Engineer: The target is an HPr domain-containing protein from Eubacteriales, and the sequence may be just one domain of it. The binder is a nanobody.
Target sequence: MIKVRIRLDRLDDLAELNAAATRMPFDIDLVSGWYVADAKSMVGLFGLDLSSPIRVDIYTDRHSAEPFLRYLRPMMVER
Starting nanobody: QVQLQESGGGLVQAGESLRLSCAASGGTSSLRIMGWFRQAPGKEREFVASIIVRSGSTYAMDFVKGRFTISRDNSKNTLYLQMNSLKPEDTAVYYCAATRTLGSVYPEERFTYWGQGTQVTVSS

In silico complex, binder last:
Amino acid sequence: MIKVRIRLDRLDDLAELNAAATRMPFDIDLVSGWYVADAKSMVGLFGLDLSSPIRVDIYTDRHSAEPFLRYLRPMMVER
Amino acid sequence: QVQLQESGGGLVQAGESLRLSCAASGGTSSLRIMGWFRQAPGKEREFVASIIVRSGSTYAMDFVKGRFTISRDNSKNTLYLQMNSLKPEDTAVYYCAATRTLGSVYPEERFTYWGQGTQVTVSS
């Protein structure tokens, strides 16, 4: 399981993230404080607080996650 | 059917510690989030802390941060709340809660399974 932090600036970014996550064969959760959403459920993503970094929990190994990590890389924040 | 049973409540003096336990039984393998809520007399129930079952990641509200620690023993299906440096304002009934689902906007609405509660009383 891989954890990364990202910053999303706009609501349009959520739609793109949802589309990218939906193509993946593994579970992906987004976490902001107490709030946890399924990245593959667009309705749940609207509850995220975008004012601060979001943690992405990726439930697979690094090799399998690489296509999704490549997508996320421009949005990643220092850890 | 998921069933939750709290224990470990009691009467303590200010500055002391308590550890609450919540035993989970039934279809617990599908639980996504577990948490603790509390309700003081005459007040609405309020969220205290939560843990993501699969990742072990925790969150605690600011009013207990640094004093309360949520944890879970996967092998025993047991949720814990370690409460240190207790204050009279921590006096409440504490509830264990769990859910199989994500994405609810309000913390209380996220949780579908609830325990019966355990009383914590902190005297000055």
What does the site look like?

Analyst: It mixes acidic and nonpolar surface. Target strands contribute Lys3, Asp29, Val31, Tyr35, Val36, Ala37, Asp38 and Asp57, and target loops contribute Met1, Asp27, Gly33, Trp34 and Tyr59. Binder residues are counted straight along the chain, not by an antibody scheme. All the structures here are models, and each change in binding is computed, not measured. The starting nanobody is the first reference, and a candidate replaces it only if it ranks better.

Engineer: The first candidate carries p.Arg54Phe, in CDR2. How does it compare with the reference?

Analyst: The modelled interaction gets much weaker. In the reference, binder Arg54 forms a salt bridge with target Asp27 and lies against target Tyr59. With Phe54 the model settles on no reliable placement, so no new contacts can be read. A likely reason is charge: phenylalanine could still meet a tyrosine, but it cannot pair with an aspartate. The reference stays.

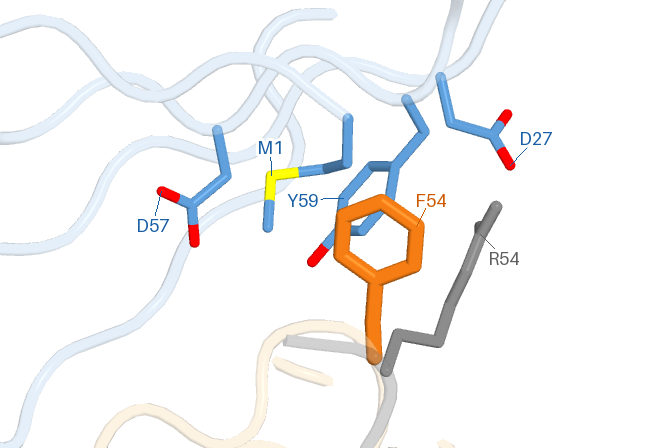
Close-up of p.Arg54Phe, with the old side chain in gray, the new one in orange and target residues Met1, Asp27, Asp57 and Tyr59 in blue, the variant laid onto the earlier pose. Throughout, dashed lines are the polar contacts of just the one model drawn; the text counts only contacts that most of the models share.

Engineer: Next is p.Ile33Tyr + p.Ser55Asn, one substitution in CDR1 and one in CDR2.

Analyst: This candidate is a far poorer predicted binder. Binder Ile33 sits against target Val36, while binder Ser55 only grazes Met1, Lys3, Arg55, Asp57 and Tyr59 of the target. The variant's pose is too uncertain to show what replaces those contacts. Tyrosine is bulkier and more polar than isoleucine, which may suit the spot by Val36 poorly, but this pair alone cannot say which substitution does the harm. The reference is unchanged.

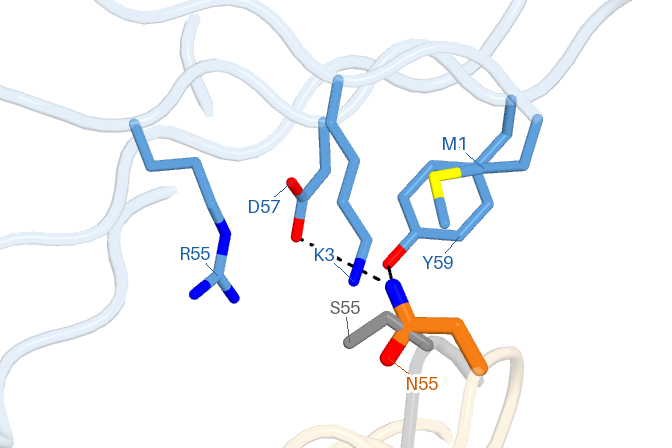
Close-up of p.Ser55Asn from the pair with p.Ile33Tyr, with target residues Met1, Lys3, Arg55, Asp57 and Tyr59.

Engineer: Now p.Ser55Asn returns with a different partner, p.Val105Asp in CDR3.

Analyst: It ranks level with the reference, which therefore stays. Asn55 gains contact with target Met1 and hydrogen bonds to target Asp57 and Tyr59. Asp105, like Val105 before it, only skims the target around Trp34 and Tyr35. The extra polar contacts may simply add little net benefit. The result also shifts suspicion in the previous candidate toward Ile33Tyr, since Asn55 is tolerated here.

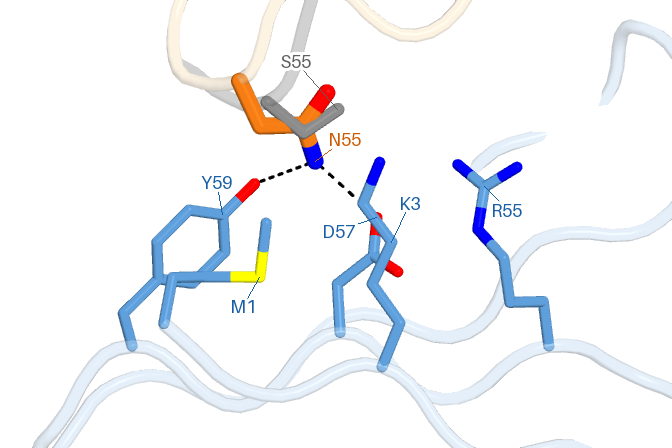
Close-up of p.Ser55Asn from the pair with p.Val105Asp, with target residues Met1, Lys3, Arg55, Asp57 and Tyr59.

Engineer: What about p.Tyr106Leu, alone, in CDR3?

Analyst: It makes no real difference by the score. Binder Tyr106 has only a marginal contact with target Trp34, and Leu106 has the same. Losing an aromatic ring probably costs little where the ring is hardly used. The reference holds.

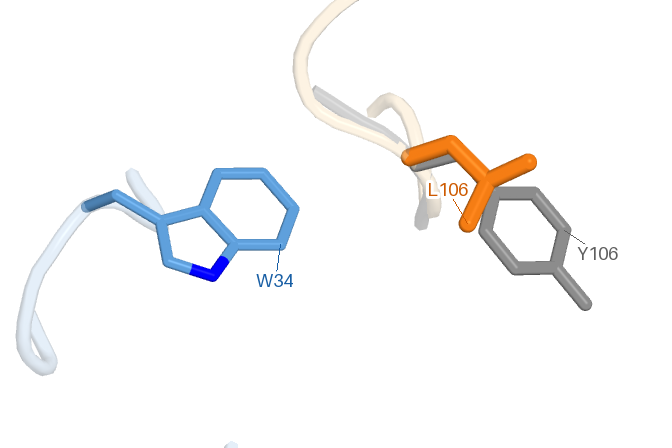
Close-up of p.Tyr106Leu, with target residue Trp34.

Engineer: The next candidate is p.Arg32Tyr + p.Arg110Lys, in CDR1 and CDR3.

Analyst: It is computed to be strongly unfavorable. In the reference, binder Arg32 makes a salt bridge with target Asp29. Binder Arg110 rests on target Trp34, and its side chain hydrogen-bonds to the backbone of target Val36. The model finds no dependable pose for the variant. Tyr32 cannot replace the positive charge facing Asp29, which is a plausible cause, though the contribution of Arg110Lys is not separated. The reference is kept.

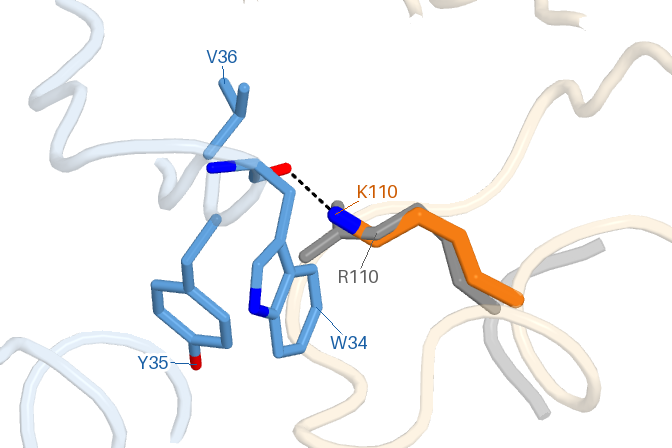
Close-up of p.Arg110Lys from the pair with p.Arg32Tyr, with target residues Trp34, Tyr35 and Val36.

Engineer: Then p.Arg32Lys + p.Ile33Thr, two neighbors in CDR1. Lysine at least keeps the charge.

Analyst: Even so, the candidate ranks far worse. The residues at stake are Arg32, paired with target Asp29, and Ile33, set against target Val36. Again the variant has no trustworthy pose. Threonine is smaller and more polar than isoleucine, so a poorer match to Val36 may contribute. Whether Lys32 could work by itself remains open. The reference does not change.

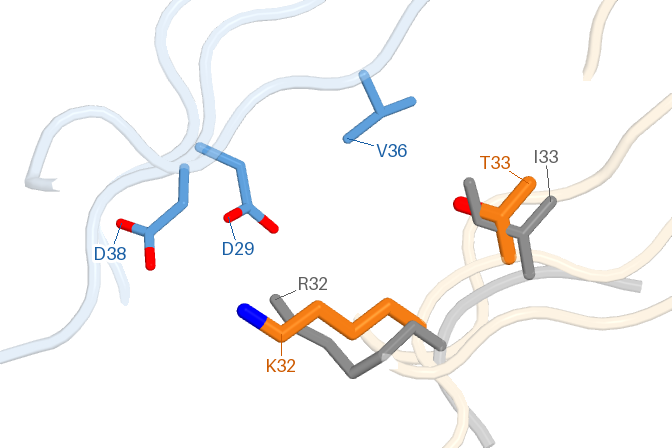
Close-up of p.Arg32Lys + p.Ile33Thr, with target residues Asp29, Val36 and Asp38.

Engineer: Two CDR2 substitutions come next: p.Ser55Thr + p.Tyr59Ile.

Analyst: The modelled interaction is much weaker. Binder Tyr59 lies against target Gly33 and Trp34, while binder Ser55 has only light contacts around Met1 and Asp57. The modelled complex loses its definition in the variant. Isoleucine is nonpolar but has no aromatic ring to set against Trp34, which may be the main loss. Ser55Thr is not isolated, so it cannot be cleared. The reference remains in place.

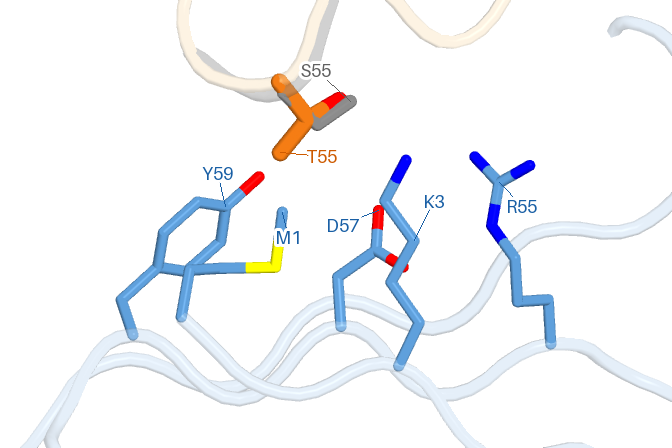
Close-up of p.Ser55Thr from the pair with p.Tyr59Ile, laid onto the earlier pose, with target residues Met1, Lys3, Arg55, Asp57 and Tyr59.

Engineer: In CDR3, the next candidate combines p.Leu102Arg + p.Val105Phe.

Analyst: Its predicted binding is essentially unchanged, although the contacts shift. Leu102 covers target Val36, Ala37 and Asp38. Arg102 instead forms salt bridges with target Asp29 and Asp38. Phe105 stays at the margin near Trp34 and Tyr35. Elsewhere, binder Ser55 picks up contacts with Met1, Lys3 and Asp57, while binder Gly103 loses a backbone hydrogen bond to Tyr35. The new charge pairing may be offset by the lost nonpolar cover. The reference stays.

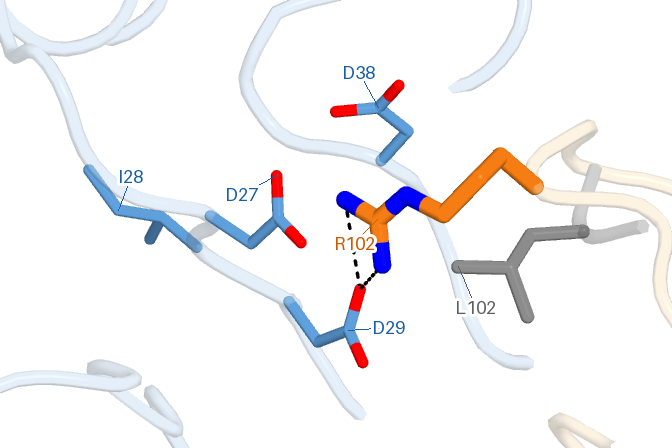
Close-up of p.Leu102Arg from the pair with p.Val105Phe, the old binder laid onto the new pose, with target residues Asp27, Ile28, Asp29 and Asp38.

Engineer: Next, p.Ile33Phe + p.Arg54Gln, in CDR1 and CDR2.

Analyst: It is far inferior by the score. The pair alters the contact of Ile33 with target Val36 and the salt bridge of Arg54 with target Asp27. No firm pose emerges. Glutamine is polar but uncharged, so it cannot restore that salt bridge. Phenylalanine stays nonpolar but is larger than isoleucine, and its share of the drop is unknown. The reference is retained.

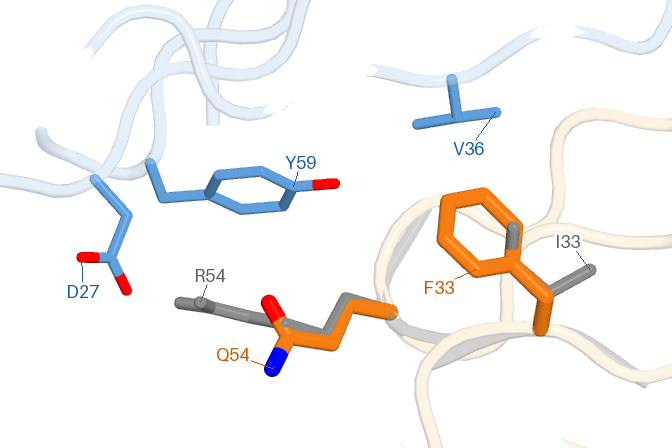
Close-up of p.Ile33Phe + p.Arg54Gln, laid onto the earlier pose, with target residues Asp27, Val36 and Tyr59.

Engineer: And p.Tyr59Val + p.Tyr106Phe, in CDR2 and CDR3?

Analyst: This one is a much poorer predicted binder. Binder Tyr59 covers target Gly33 and Trp34; binder Tyr106 only brushes Trp34. The variant cannot be placed with confidence. Valine is smaller than tyrosine and not aromatic, so lost cover over Trp34 is the likelier cause, especially as Tyr106Leu is neutral. Still, Tyr106Phe is never tested alone. The reference carries on.

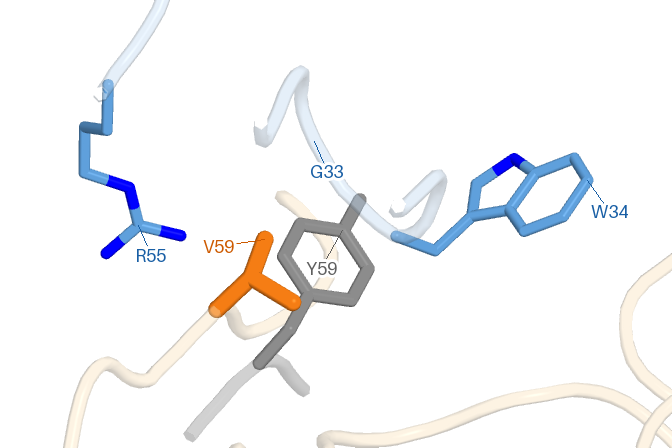
Close-up of p.Tyr59Val from the pair with p.Tyr106Phe, with target residues Gly33, Trp34 and Arg55.

Engineer: Then p.Ser104Ala, a single substitution in CDR3.

Analyst: The score hardly moves. Binder Ser104 sits at the edge of the interface, with slight contact to target Trp34 and Tyr35, and Ala104 sits there in the same way. The serine hydroxyl seems to do little for binding in the model. The reference is the same as before.

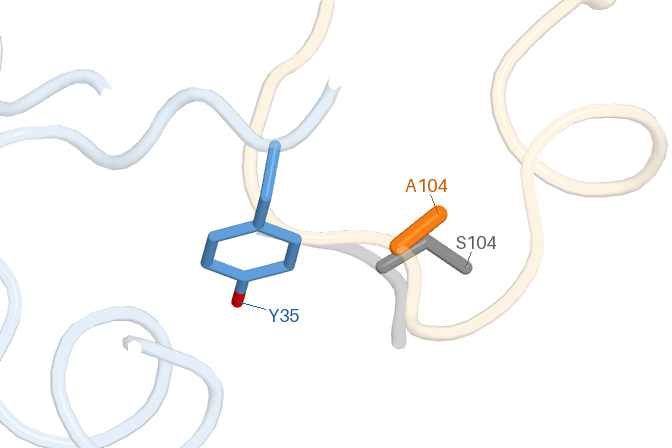
Close-up of p.Ser104Ala, with target residue Tyr35.

Engineer: Back in CDR2, the candidate is p.Arg54Thr + p.Tyr59Thr.

Analyst: It ranks far worse. One substitution removes the partner of target Asp27, and the other removes the aromatic cover over target Gly33 and Trp34. The model offers no clear pose. Threonine is small and uncharged, so it plausibly fills neither role, but the two losses cannot be weighed separately. The reference stands.

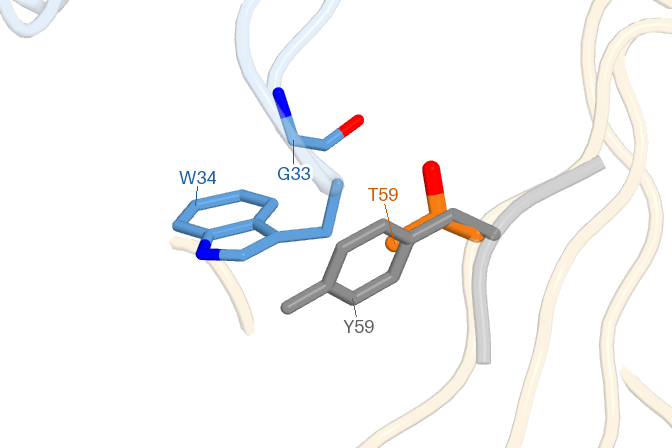
Close-up of p.Tyr59Thr from the pair with p.Arg54Thr, laid onto the earlier pose, with target residues Gly33 and Trp34.

Engineer: Now p.Arg54Lys + p.Gly103Arg, in CDR2 and CDR3.

Analyst: The modelled interaction weakens greatly. Arg54 pairs with target Asp27. Binder Gly103 works through its backbone, hydrogen-bonding to target Tyr35 and to the backbone of target Val36. The variant's position is unresolved. Lys54 keeps the positive charge, so the large side chain added at Gly103 is a reasonable suspect, though not a proven one. The reference is not replaced.

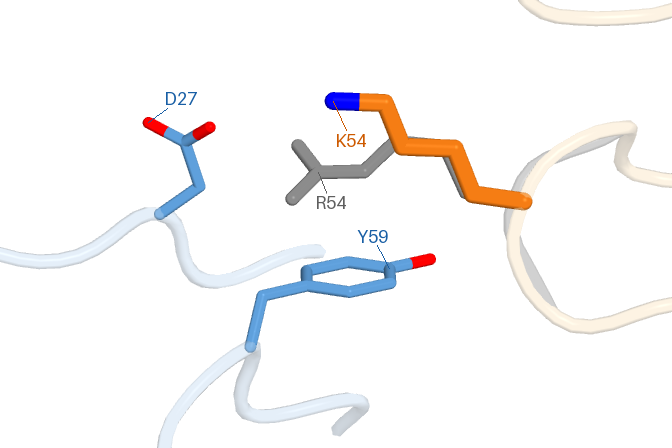
Close-up of p.Arg54Lys from the pair with p.Gly103Arg, laid onto the earlier pose, with target residues Asp27 and Tyr59.

Engineer: The next pair is p.Ser104Gly + p.Tyr106Asn, both in CDR3.

Analyst: This candidate is a far better predicted binder and becomes the new reference, carrying both substitutions. Yet the two residues themselves still have only slight contact with target Trp34 and Tyr35. Elsewhere, the backbone of binder Ser55 now hydrogen-bonds to target Lys3, and Ser55 also bonds to Asp57, while Gly103 loses its bond to Tyr35. These modest shifts do not explain so large a gain. Glycine may give the loop more freedom, but the pair does not show which substitution matters.

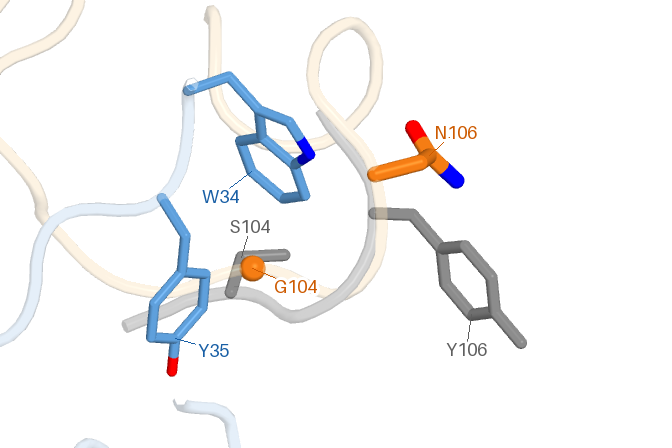
Close-up of p.Ser104Gly + p.Tyr106Asn, with target residues Trp34 and Tyr35.

Engineer: On that new reference, the candidate is p.Ser55Glu + p.Leu102Phe, in CDR2 and CDR3.

Analyst: It is computed to be far less favorable. Ser55 now bonds to target Lys3 and Asp57 and touches Tyr59, and Leu102 covers target Val36, Ala37 and Asp38. The variant yields no settled pose. Glu55 would bring a negative charge near Asp57, a possible source of repulsion. Leu102Phe could also be at fault, and nothing here separates them. The reference with Gly104 and Asn106 stays.

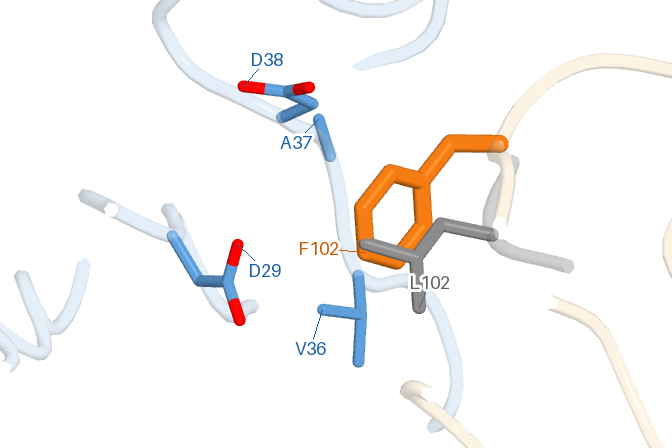
Close-up of p.Leu102Phe from the pair with p.Ser55Glu, with target residues Asp29, Val36, Ala37 and Asp38.

Engineer: Next comes p.Thr101Val + p.Gly103Thr, in CDR3.

Analyst: The candidate ranks worse, plainly though not drastically. Residue 101 has no lasting target contact before or after. At 103, the glycine's backbone hydrogen bond with the backbone of target Val36 disappears, and Thr103 makes no steady contact. Binder Arg110 partly compensates, touching Tyr35 and using its side chain to bond to the backbone of Val36. A side chain at 103 may disturb the backbone pairing, though Thr101Val is not ruled out. The reference is unchanged.

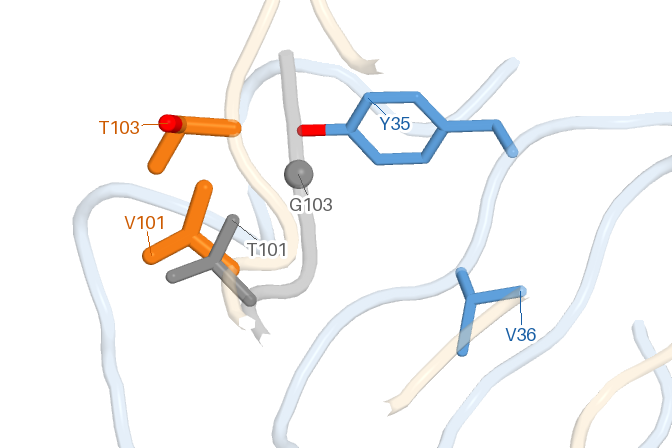
Close-up of p.Thr101Val + p.Gly103Thr, with target residues Tyr35 and Val36.

Engineer: Then p.Leu102Val + p.Glu109Ser, again in CDR3.

Analyst: The modelled interaction gets stronger, and both substitutions enter the new reference. Val102 keeps the nonpolar contact with target Val36 and Ala37 but gives up the one with Asp38. Residue 109 has no steady contact with the target in either form. A smaller nonpolar side chain may fit this spot slightly better, but the credit cannot be divided between the two.

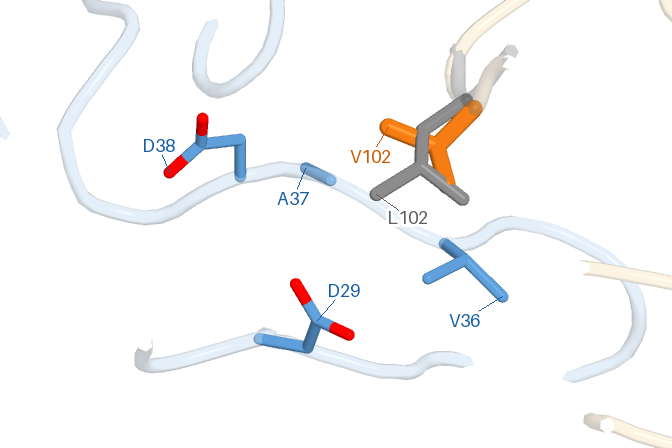
Close-up of p.Leu102Val from the pair with p.Glu109Ser, with target residues Asp29, Val36, Ala37 and Asp38.

Engineer: Now p.Gly104Ser puts the original serine back, with everything else in the reference kept.

Analyst: It is far inferior by the score, so Gly104 stays. Ser104 still has only a faint contact with target Trp34 and Tyr35. Nearby, Gly103 regains its backbone bond to Tyr35 and Val105 moves against Tyr35, while Ser55 loses its backbone bond to Lys3. Those contacts do not account for the size of the drop. Because this is a single substitution, it does show that glycine matters at 104 in this background, perhaps through loop flexibility.

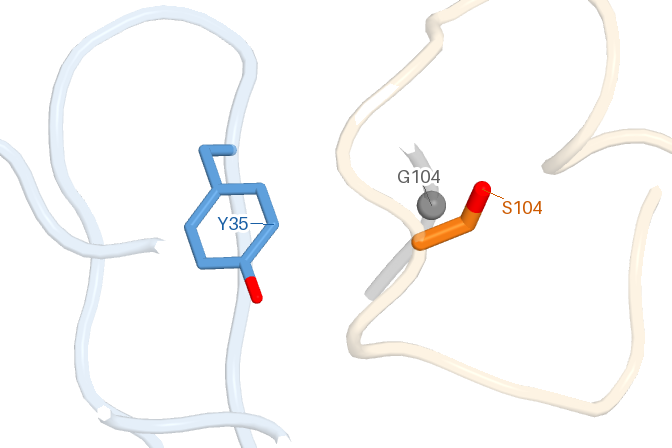
Close-up of p.Gly104Ser, with target residue Tyr35.

Engineer: And p.Ser57Gly, alone in CDR2?

Analyst: It is a better predicted binder, and the substitution is carried into the reference. This is surprising from the contacts: Ser57 hydrogen-bonds to target Lys3 and Arg55, whereas Gly57 only lightly meets Lys3. The model therefore favors losing those bonds, and the contacts do not say why.

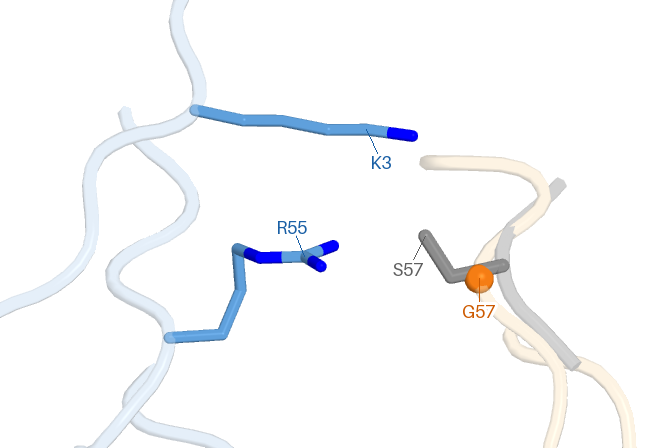
Close-up of p.Ser57Gly, with target residues Lys3 and Arg55.

Engineer: Which design finishes as the overall best?

Analyst: That last candidate does. It carries p.Ser57Gly + p.Leu102Val + p.Ser104Gly + p.Tyr106Asn + p.Glu109Ser, and it ranks far better than the starting nanobody, with a confidently modelled interface.
Final nanobody: QVQLQESGGGLVQAGESLRLSCAASGGTSSLRIMGWFRQAPGKEREFVASIIVRSGGTYAMDFVKGRFTISRDNSKNTLYLQMNSLKPEDTAVYYCAATRTVGGVNPESRFTYWGQGTQVTVSS

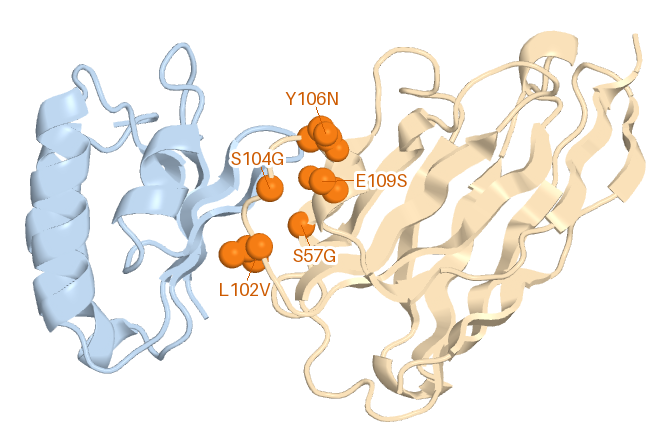
The whole final complex, with the target in pale blue, the binder in pale orange and the side chains that differ from the start as orange spheres.

Engineer: What does this target want from a binder?

Analyst: The predictions favor positive charge toward the acidic patches. Arg54 faces target Asp27, and its replacement by phenylalanine alone is strongly unfavorable. Glutamine, threonine and lysine also fail there, but always beside another substitution. Arg32 faces Asp29, and both tyrosine and lysine fail there in pairs, so arginine is the safer choice, not a proven requirement.

The nonpolar side of the site favors close, well-matched cover. Ile33 meets Val36, and tyrosine, threonine and phenylalanine all appear in failing pairs. Ile52 sits on Val31 and Val36, while Phe47 and Pro107 sit on Trp34; none of these three is varied. Position 102 accepts leucine, valine or, with little net change, arginine. Phenylalanine there is doubtful.

Tyr59 covers Gly33 and Trp34, and isoleucine, valine and threonine all accompany large losses, so an aromatic residue looks wise. Arg110 also serves Trp34, but its only replacement, lysine, comes paired with a change at Arg32.

Engineer: And the glycines and the edge positions?

Analyst: Gly103 bonds through its backbone to Val36, and both substitutions that add a side chain there come with losses, so glycine is the cautious choice. Gly104 has the firmest support among the changes in CDR3, since restoring serine costs a great deal. Gly57 is favored over serine despite fewer polar contacts. Position 55 tolerates serine or asparagine, while glutamate near Asp57 is a risk worth avoiding.

The broader lesson is that adding contacts does not guarantee a better prediction. The model favors keeping the charged and nonpolar anchors and making small changes in the loops around them. Whether any of these designs truly binds remains unknown.